Designing a minibinder against a DUF2255 family protein

The target is a DUF2255 family protein from the Terrabacteria group.

Target sequence: MAAPFPPSLLRRLSRAYSIKIETRDRADAPWHRTTVWVAVDQATGAVYVRSVRGPRGNWYRRLLANPQGSVAVSDERVGVKAVPATADEITLVSDLFQRKYANDQHMLAIQRPEVVPATFQLVPAEV

Starting binder sequence: MSKYEYLEKLRSLERKMKRLKEKHPEFSKENPDEFLDDDALDKYKGLSEETKKELRDYSYIYFNYLYYYEKYKQQ

This is the structural model for those sequences.
Amino acid sequence: MAAPFPPSLLRRLSRAYSIKIETRDRADAPWHRTTVWVAVDQATGAVYVRSVRGPRGNWYRRLLANPQGSVAVSDERVGVKAVPATADEITLVSDLFQRKYANDQHMLAIQRPEVVPATFQLVPAEV
Amino acid sequence: MSKYEYLEKLRSLERKMKRLKEKHPEFSKENPDEFLDDDALDKYKGLSEETKKELRDYSYIYFNYLYYYEKYKQQ
């Protein structure tokens, strides 16, 4: 079981409309920042992101090649490791997004069948 | 949702995208699916945070259009 994020960070992630995910091809490469939606499973404290571009999303491909990244919310930045979501987690994350973004006109874009597999759990890690 | 309801959504989203293209003609030839990446926005100097937010919203509108387009096709 991965170490949890601090509770205050989980609250900020839960409330934030979007966050910046920071990714790079490898440890000495430049960082790239992408605006992404984020969901928190309140029962476990697990944090999830999904590429609305699916497997073609640049940040998603970078995290497949190099799972070390960071997230920024407001003025806080935290190192993370990306772990590909299981089939059960993909379904869970679709439900989490539906609850968090229920009335957002764009929520259905993240539920497209071709993009839902592009889902990561983020766990705390040194960058 | 019926075929007609999907078509109404597509028309509404097309109008939103048209208004955004008219407001920001310098981006009318750009692919709207890239504006969530800061790399795409950083190509342009002097963009306000308000404009960046509108361009990110444009990306979300585009992805929503793709969703309804696929659903409409399946009818």

All structures and binding effects described here are computed, and however reasonable they look, none has been measured.

1. The first swap is Tyr67Glu, in the binder's third helix, where the tyrosine lies against target Leu108 and Arg112. The variant scores far below the starting design, which remains the incumbent. No reliable bound arrangement emerges. Glutamate could in principle pair with the arginine, but that apparently cannot replace a broad ring covering the leucine and the arginine's hydrocarbon stem.

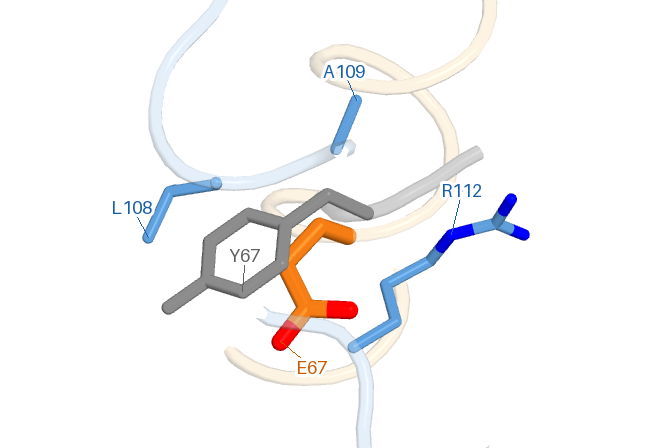
Tyr67Glu beside target Leu108, Ala109 and Arg112, with the old side chain gray, the new one orange and target residues blue. Dashes in these pictures mark polar contacts in a single prediction; the discussion ignores those that don't recur across predictions.

2. Ile61Val shortens a third-helix side chain that rests on target His106. A weaker binder than the incumbent is expected, and its placement on the target is uncertain. Valine keeps the branched, nonpolar character with one carbon fewer, so the reach of isoleucine toward the histidine may matter.

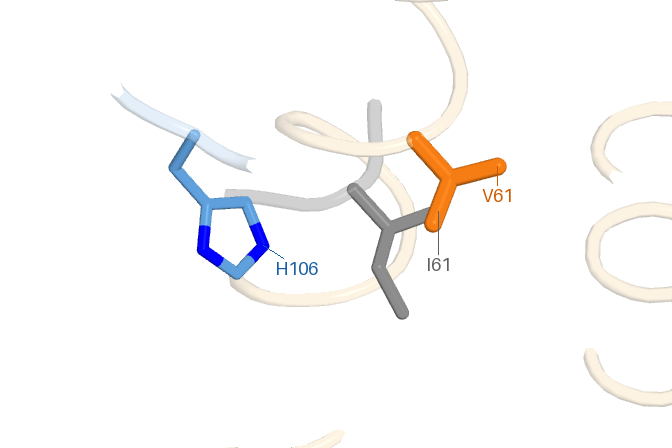
Ile61Val next to target His106.

3. Two swaps, Glu34Lys and Asp37Glu, alter the loop before the binder's second helix. Glu34 only grazes target Arg53, while Asp37 hydrogen-bonds to target Thr34. The pair scores below the incumbent. Lys34 finds no lasting partner, and Glu37 keeps the threonine bond. Elsewhere, binder Asn64 gains a bond to the backbone of target Ala109, and binder Tyr60 loses its backbone bond to target His106. Either a positive charge near Arg53 or the longer acid could be responsible.

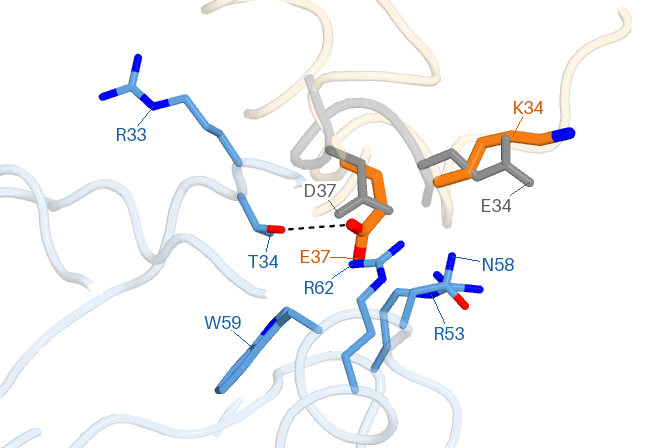
Glu34Lys and Asp37Glu, with target residues including Thr34, Arg53 and Asn58.

4. Asp39Glu lengthens a second-helix acid that touches and hydrogen-bonds to target His32. It scores level with the incumbent and is not kept. The binder shifts, and Glu39 bonds to target Thr34, touches Asn58 and forms a salt bridge with Arg62. Binder Asp33 and Glu34 also pair with target Arg56, but binder Leu36 leaves target Thr35 and binder Lys16 releases target Gln105. The gains and losses seem to cancel.

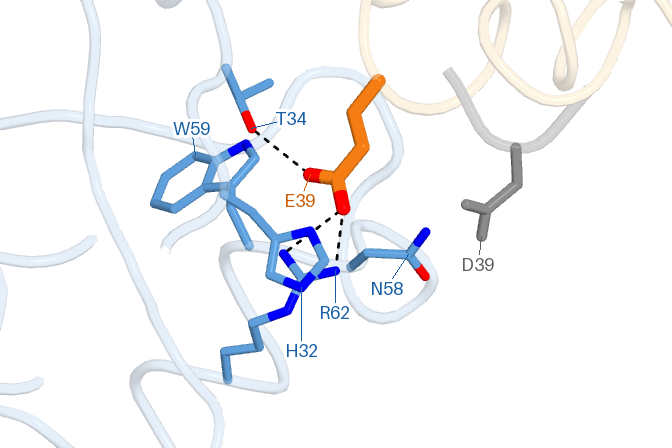
Asp39Glu near target His32, Thr34, Asn58 and Arg62, with the old binder overlaid on the new pose.

5. This trial combines Leu36Gln with Asp39Thr. Leu36, in the binder's loop, lies on target Thr35 and shares a backbone-to-backbone hydrogen bond with it, while Asp39 engages target His32. The result is expected to be a much weaker binder, with no dependable docking. Losing the nonpolar side chain, the negative charge or both could explain it.

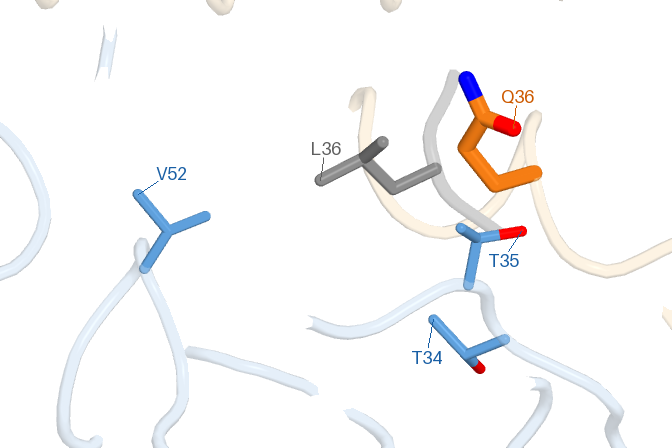
Leu36Gln with target Thr34, Thr35 and Val52.

6. Asp37Ile puts a hydrocarbon in place of the loop acid that bonds to target Thr34. It scores far below the incumbent, and the complex is too uncertain to read contacts from. An isoleucine side chain cannot hydrogen-bond, and it probably suits this polar, arginine-rich patch poorly.

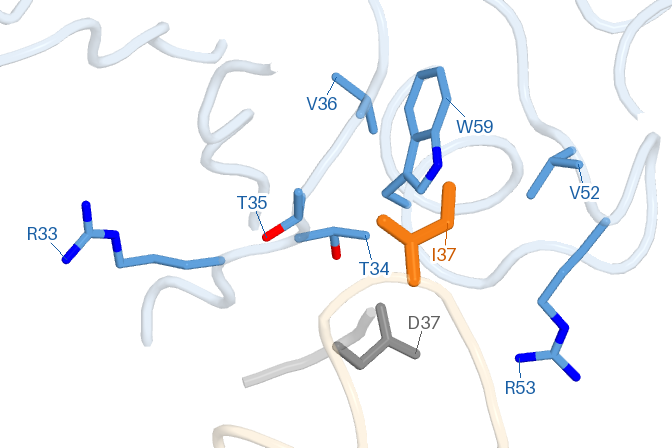
Asp37Ile overlaid on the earlier pose, near target Arg33, Thr34, Thr35 and Arg53.

7. Asp37Gln offers target Thr34 a longer, neutral amide in place of the same aspartate. Much weaker binding is predicted, and the variant has no well-defined position on the target. Since glutamine can still hydrogen-bond, polarity alone seems insufficient. The milder loss with glutamate in trial 3 hints that charge matters, though that variant carries a second swap.

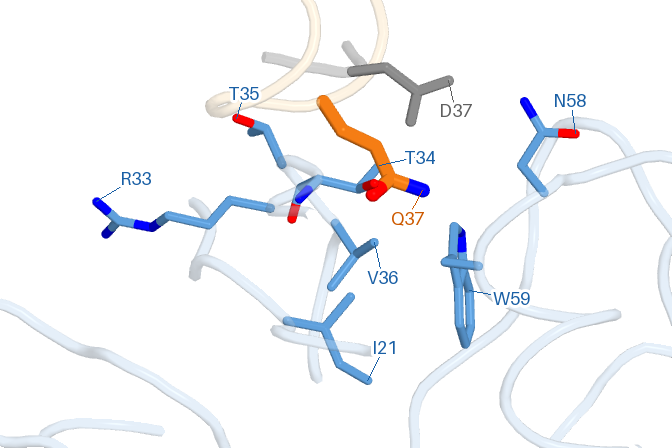
Asp37Gln superimposed on the earlier pose, with target Arg33, Thr34 and Asn58.

8. Phe63Tyr and Tyr67Arg change two rings on the third helix. The first covers target Val52 and Arg53, the second target Leu108 and Arg112. Together they score below the incumbent. The binder moves, taking Tyr63 to target Ala109 and Arg112, while Arg67 retains only Leu108. Binder Asp33 loses its salt bridge to target Arg53, and binder Leu36 trades target Thr35 for that arginine. The added hydroxyl or repulsion between Arg67 and target Arg112 might drive the move.

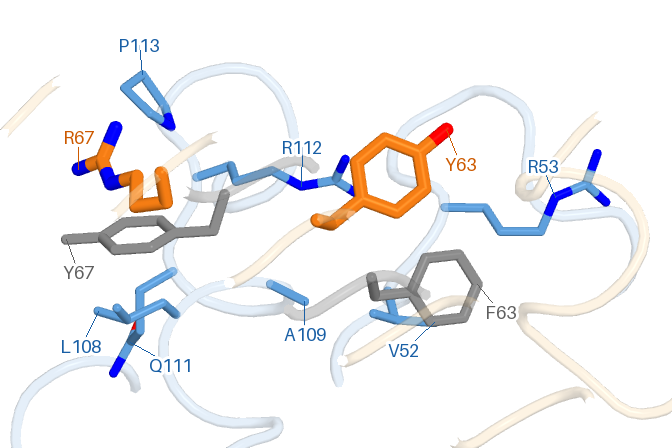
Phe63Tyr and Tyr67Arg among target Val52, Arg53, Leu108, Ala109 and Arg112.

9. Asp37Gly removes the loop side chain that bonds to target Thr34 altogether. This variant is expected to be a far weaker binder, and no trustworthy complex is found. Glycine cannot crowd anything, so excess bulk is unlikely to be the common problem at this position. Loss of the carboxylate fits better, perhaps compounded here by a floppier loop.

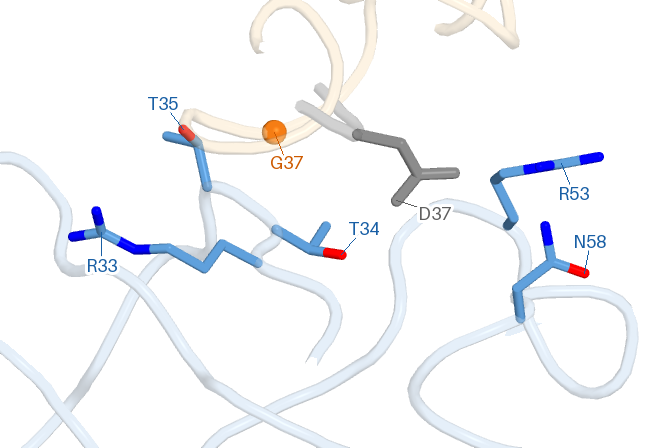
Asp37Gly placed on the earlier pose, near target Thr34, Arg53 and Asn58.

10. Tyr67Ile exchanges the ring over target Leu108 and Arg112 for a branched aliphatic group. The design scores far below the incumbent and cannot be placed with confidence. Alongside the glutamate and arginine variants, this suggests that the site favors a long, flat aromatic surface, which being nonpolar does not by itself supply.

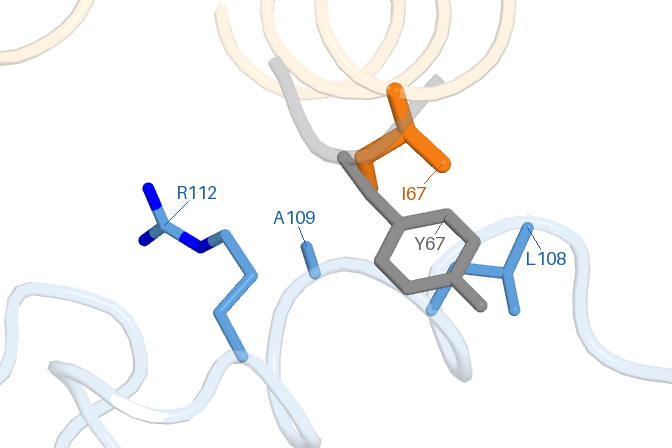
Tyr67Ile facing target Leu108, Ala109 and Arg112.

11. Ile61Lys introduces a flexible, charged side chain where the third helix meets target His106. The prediction is a much weaker binder, with an unresolved binding mode. As with valine, a snug nonpolar fit against the histidine is probably lost, and lysine may add the cost of partly burying a charge.

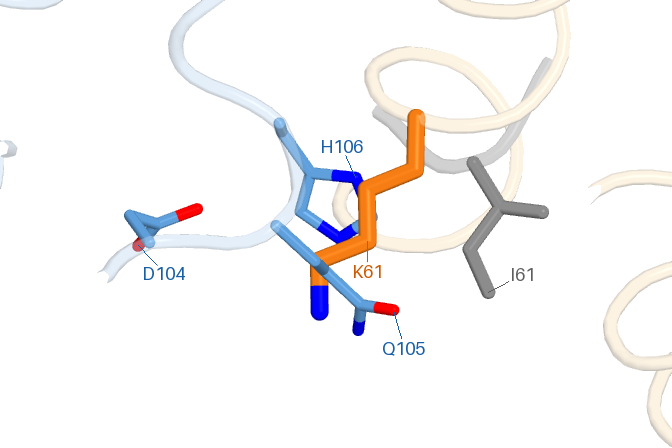
Ile61Lys overlaid on the earlier pose, beside target Asp104, Gln105 and His106.

12. Asp37Thr comes with Asn64Leu. Asp37 bonds to target Thr34, while Asn64, on the third helix, bonds to the backbone of target Gln105 and touches His106. The combination scores far below the incumbent and gives no credible interface. Removing the loop acid could be enough to explain this, given the earlier single swaps, so the effect of Leu64 remains unknown.

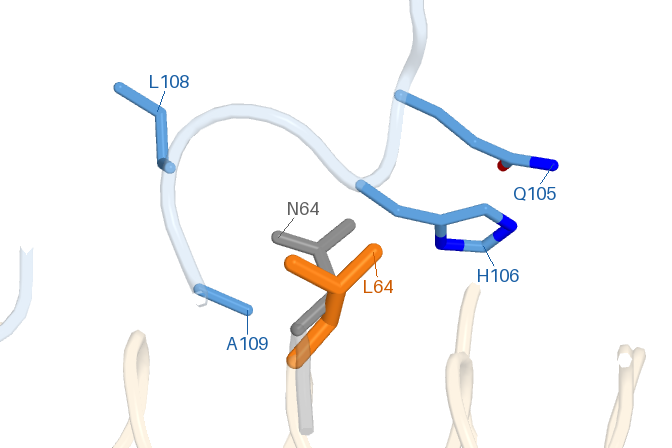
Asn64Leu set on the earlier pose, with target Gln105, His106, Leu108 and Ala109.

13. His24Tyr changes a binder loop residue that has no persistent contact with the target. It scores above the incumbent and is carried forward. Tyr24 makes no steady contact either, and the only interface difference is that binder Asn64 stops resting on target His106. The contacts do not explain the gain.

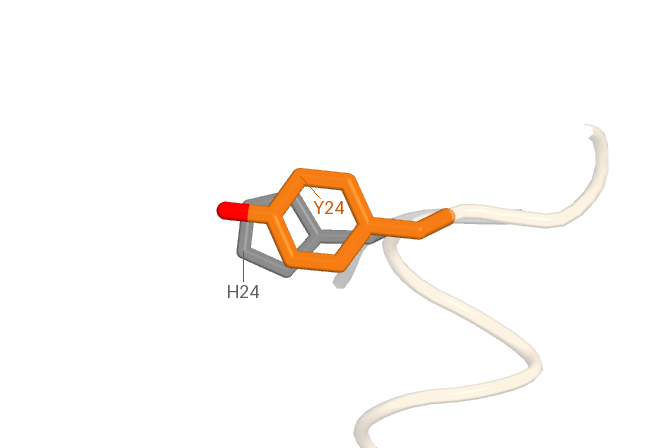
His24Tyr, with no target residue near enough to be drawn.

14. Asp38Trp is made in the new incumbent's second helix. Asp38 forms salt bridges with target Lys20 and Arg33, and also lies against Arg33 and pairs with it backbone to backbone. A far weaker binder is expected, and no clear docking survives. Tryptophan removes the charge that complements both basic residues, and its bulk may also obstruct the backbone pairing.

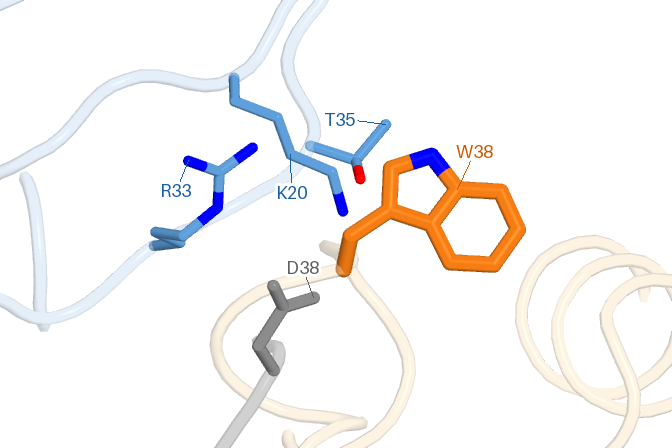
Asp38Trp superimposed on the earlier pose, near target Lys20, Arg33 and Thr35.

15. Asn64Thr replaces the third-helix amide that bonds to the backbone of target Gln105. The variant scores far above the incumbent and takes its place. Thr64 hydrogen-bonds to target His106 instead, and binder Asp37 gains a bond to target Asn58. The short hydroxyl side chain plausibly fits the histidine better, letting both helix and loop settle against the target.

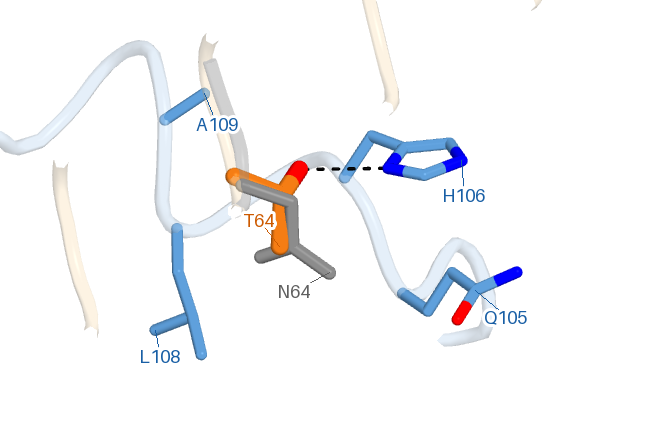
Asn64Thr with target Gln105, His106, Leu108 and Ala109.

16. Glu34Phe and Leu36Tyr bring two rings into the loop, where Glu34 brushes target Arg53 and Leu36 lies on target Thr35 and bonds to its backbone. This design is expected to be much weaker as a binder than the incumbent. Phe34 has no stable partner, and Tyr36 settles on target Val52 and Arg53 as the binder shifts. Binder Asp38 gains a bond to target Thr35 but loses its hold on target Arg33, salt bridge and backbone bond included. The rings may pull the loop out of register with the target strand.

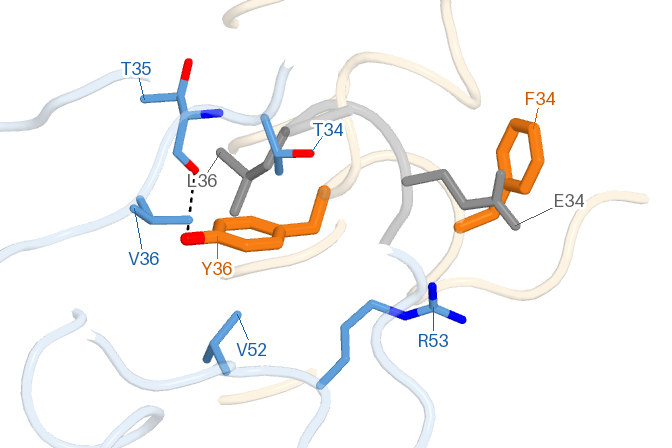
Glu34Phe and Leu36Tyr near target Thr35, Val52 and Arg53.

17. Asp57Glu and Tyr60Trp enlarge neighbors on the third helix. Asp57 has no regular target contact, whereas Tyr60 touches target Trp37 and His106, hydrogen-bonding to the first and, through its backbone, to the second. Expected to be a stronger binder, the variant becomes the incumbent. Glu57 reaches and bonds to His106. Trp60 gives up the Trp37 bond, keeps the other contacts and spreads onto target Val52 and Ala109. At target Thr35, binder Arg56 gains a hydrogen bond and binder Leu36 loses its packing. Longer reach and a wider ring could each help, but their shares cannot be separated.

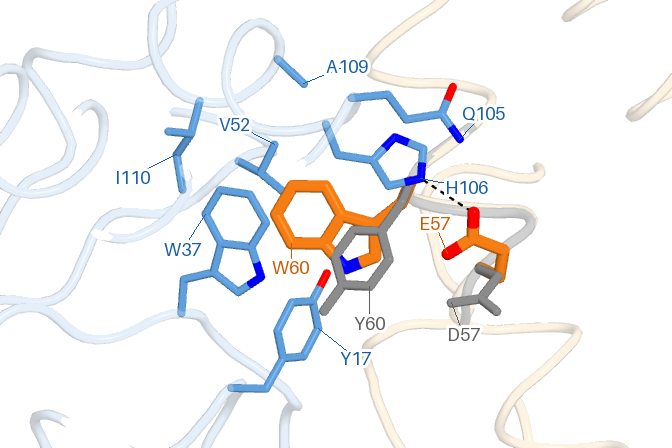
Asp57Glu and Tyr60Trp among target Trp37, Val52, His106 and Ala109.

18. Tyr24His restores the original residue at a loop position without steady target contact, and Glu34Asn neutralizes the acid that skims target Arg53. The pair scores about even with the incumbent, and neither swap is adopted. His24 stays unengaged, Asn34 still only skims the arginine, and binder Leu36 again rests on target Thr35. Either Tyr24 matters little in this background or the two swaps offset each other.

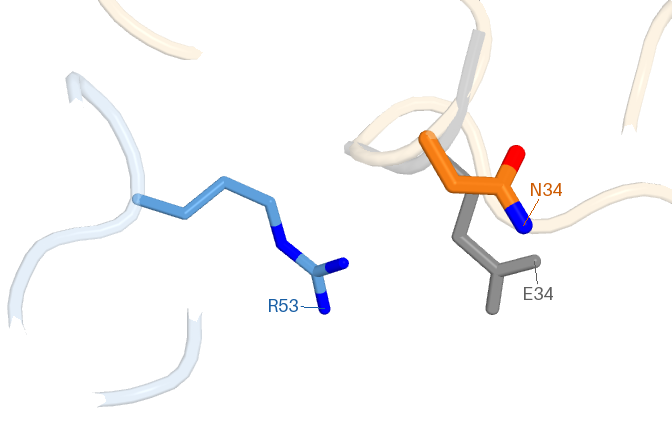
Glu34Asn beside target Arg53.

19. Leu36Phe enlarges the loop residue whose backbone pairs with target Thr35. It scores below the incumbent. Phe36 goes to target Val52 and Arg53, and the Thr35 bond disappears. Binder Asp37 gains contacts with target Asn58 but lets go of Thr34, and binder Asp38 loses its backbone bond and packing with target Arg33. The resemblance to trial 16 suggests that a ring here draws the loop away from the strand.

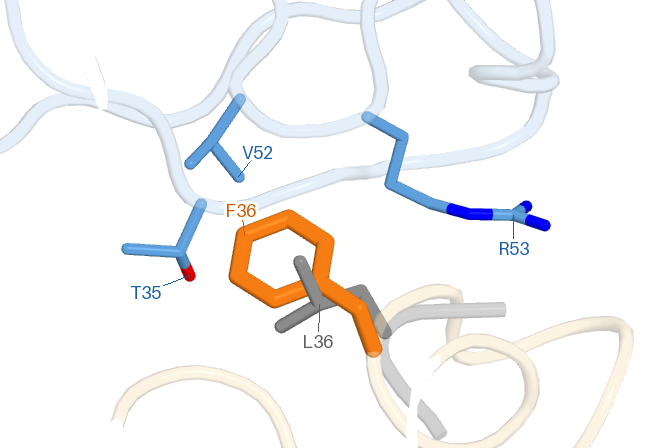
Leu36Phe with target Thr35, Val52 and Arg53, the old binder overlaid on the new pose.

The best design is the incumbent from trial 17, carrying His24Tyr, Asp57Glu, Tyr60Trp and Asn64Thr. It scores far above the start, and its interface is modelled with confidence.

Final binder sequence: MSKYEYLEKLRSLERKMKRLKEKYPEFSKENPDEFLDDDALDKYKGLSEETKKELREYSWIYFTYLYYYEKYKQQ

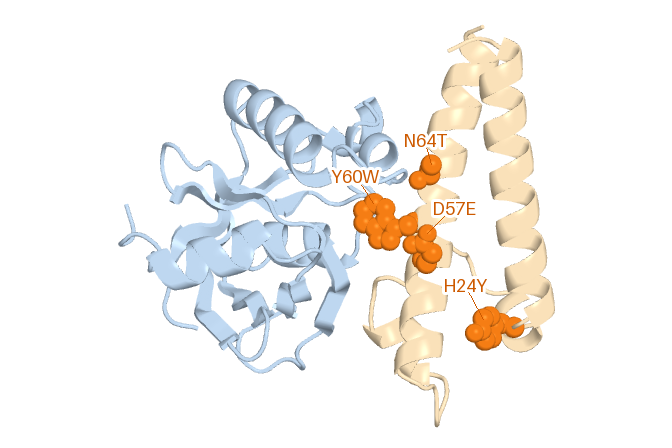
The whole final complex, with the target pale blue, the binder pale orange and side chains that differ from the start as orange spheres.

The predictions favor a binder that holds two patches of this target. Along the target strand from His32 to Thr35, flanked by Lys20, Arg53 and Arg62, they favor an acidic segment with backbone pairing through binder Leu36 and Asp38. Aspartate is preferred at binder positions 37 and 38, while position 39 tolerates either acid. Binder Asp33 adds a salt bridge to target Arg53.

Around target Trp37, Val52 and His106 through Arg112, they favor a helix presenting aromatic rings at binder positions 60, 63 and 67. Target His106 is best surrounded by binder Ile61, the small hydroxyl of Thr64, which gives the clearest single gain, and Glu57 with Trp60, supported only as a pair. The benefit of binder Tyr24 is unexplained and may depend on context.

The changes to avoid in the binder are removing the acid at 37 or 38, putting a ring at 36, shortening or charging Ile61, and giving up the ring at 67. New contacts bring no predicted advantage in these trials when they cost the backbone pairing with the target strand.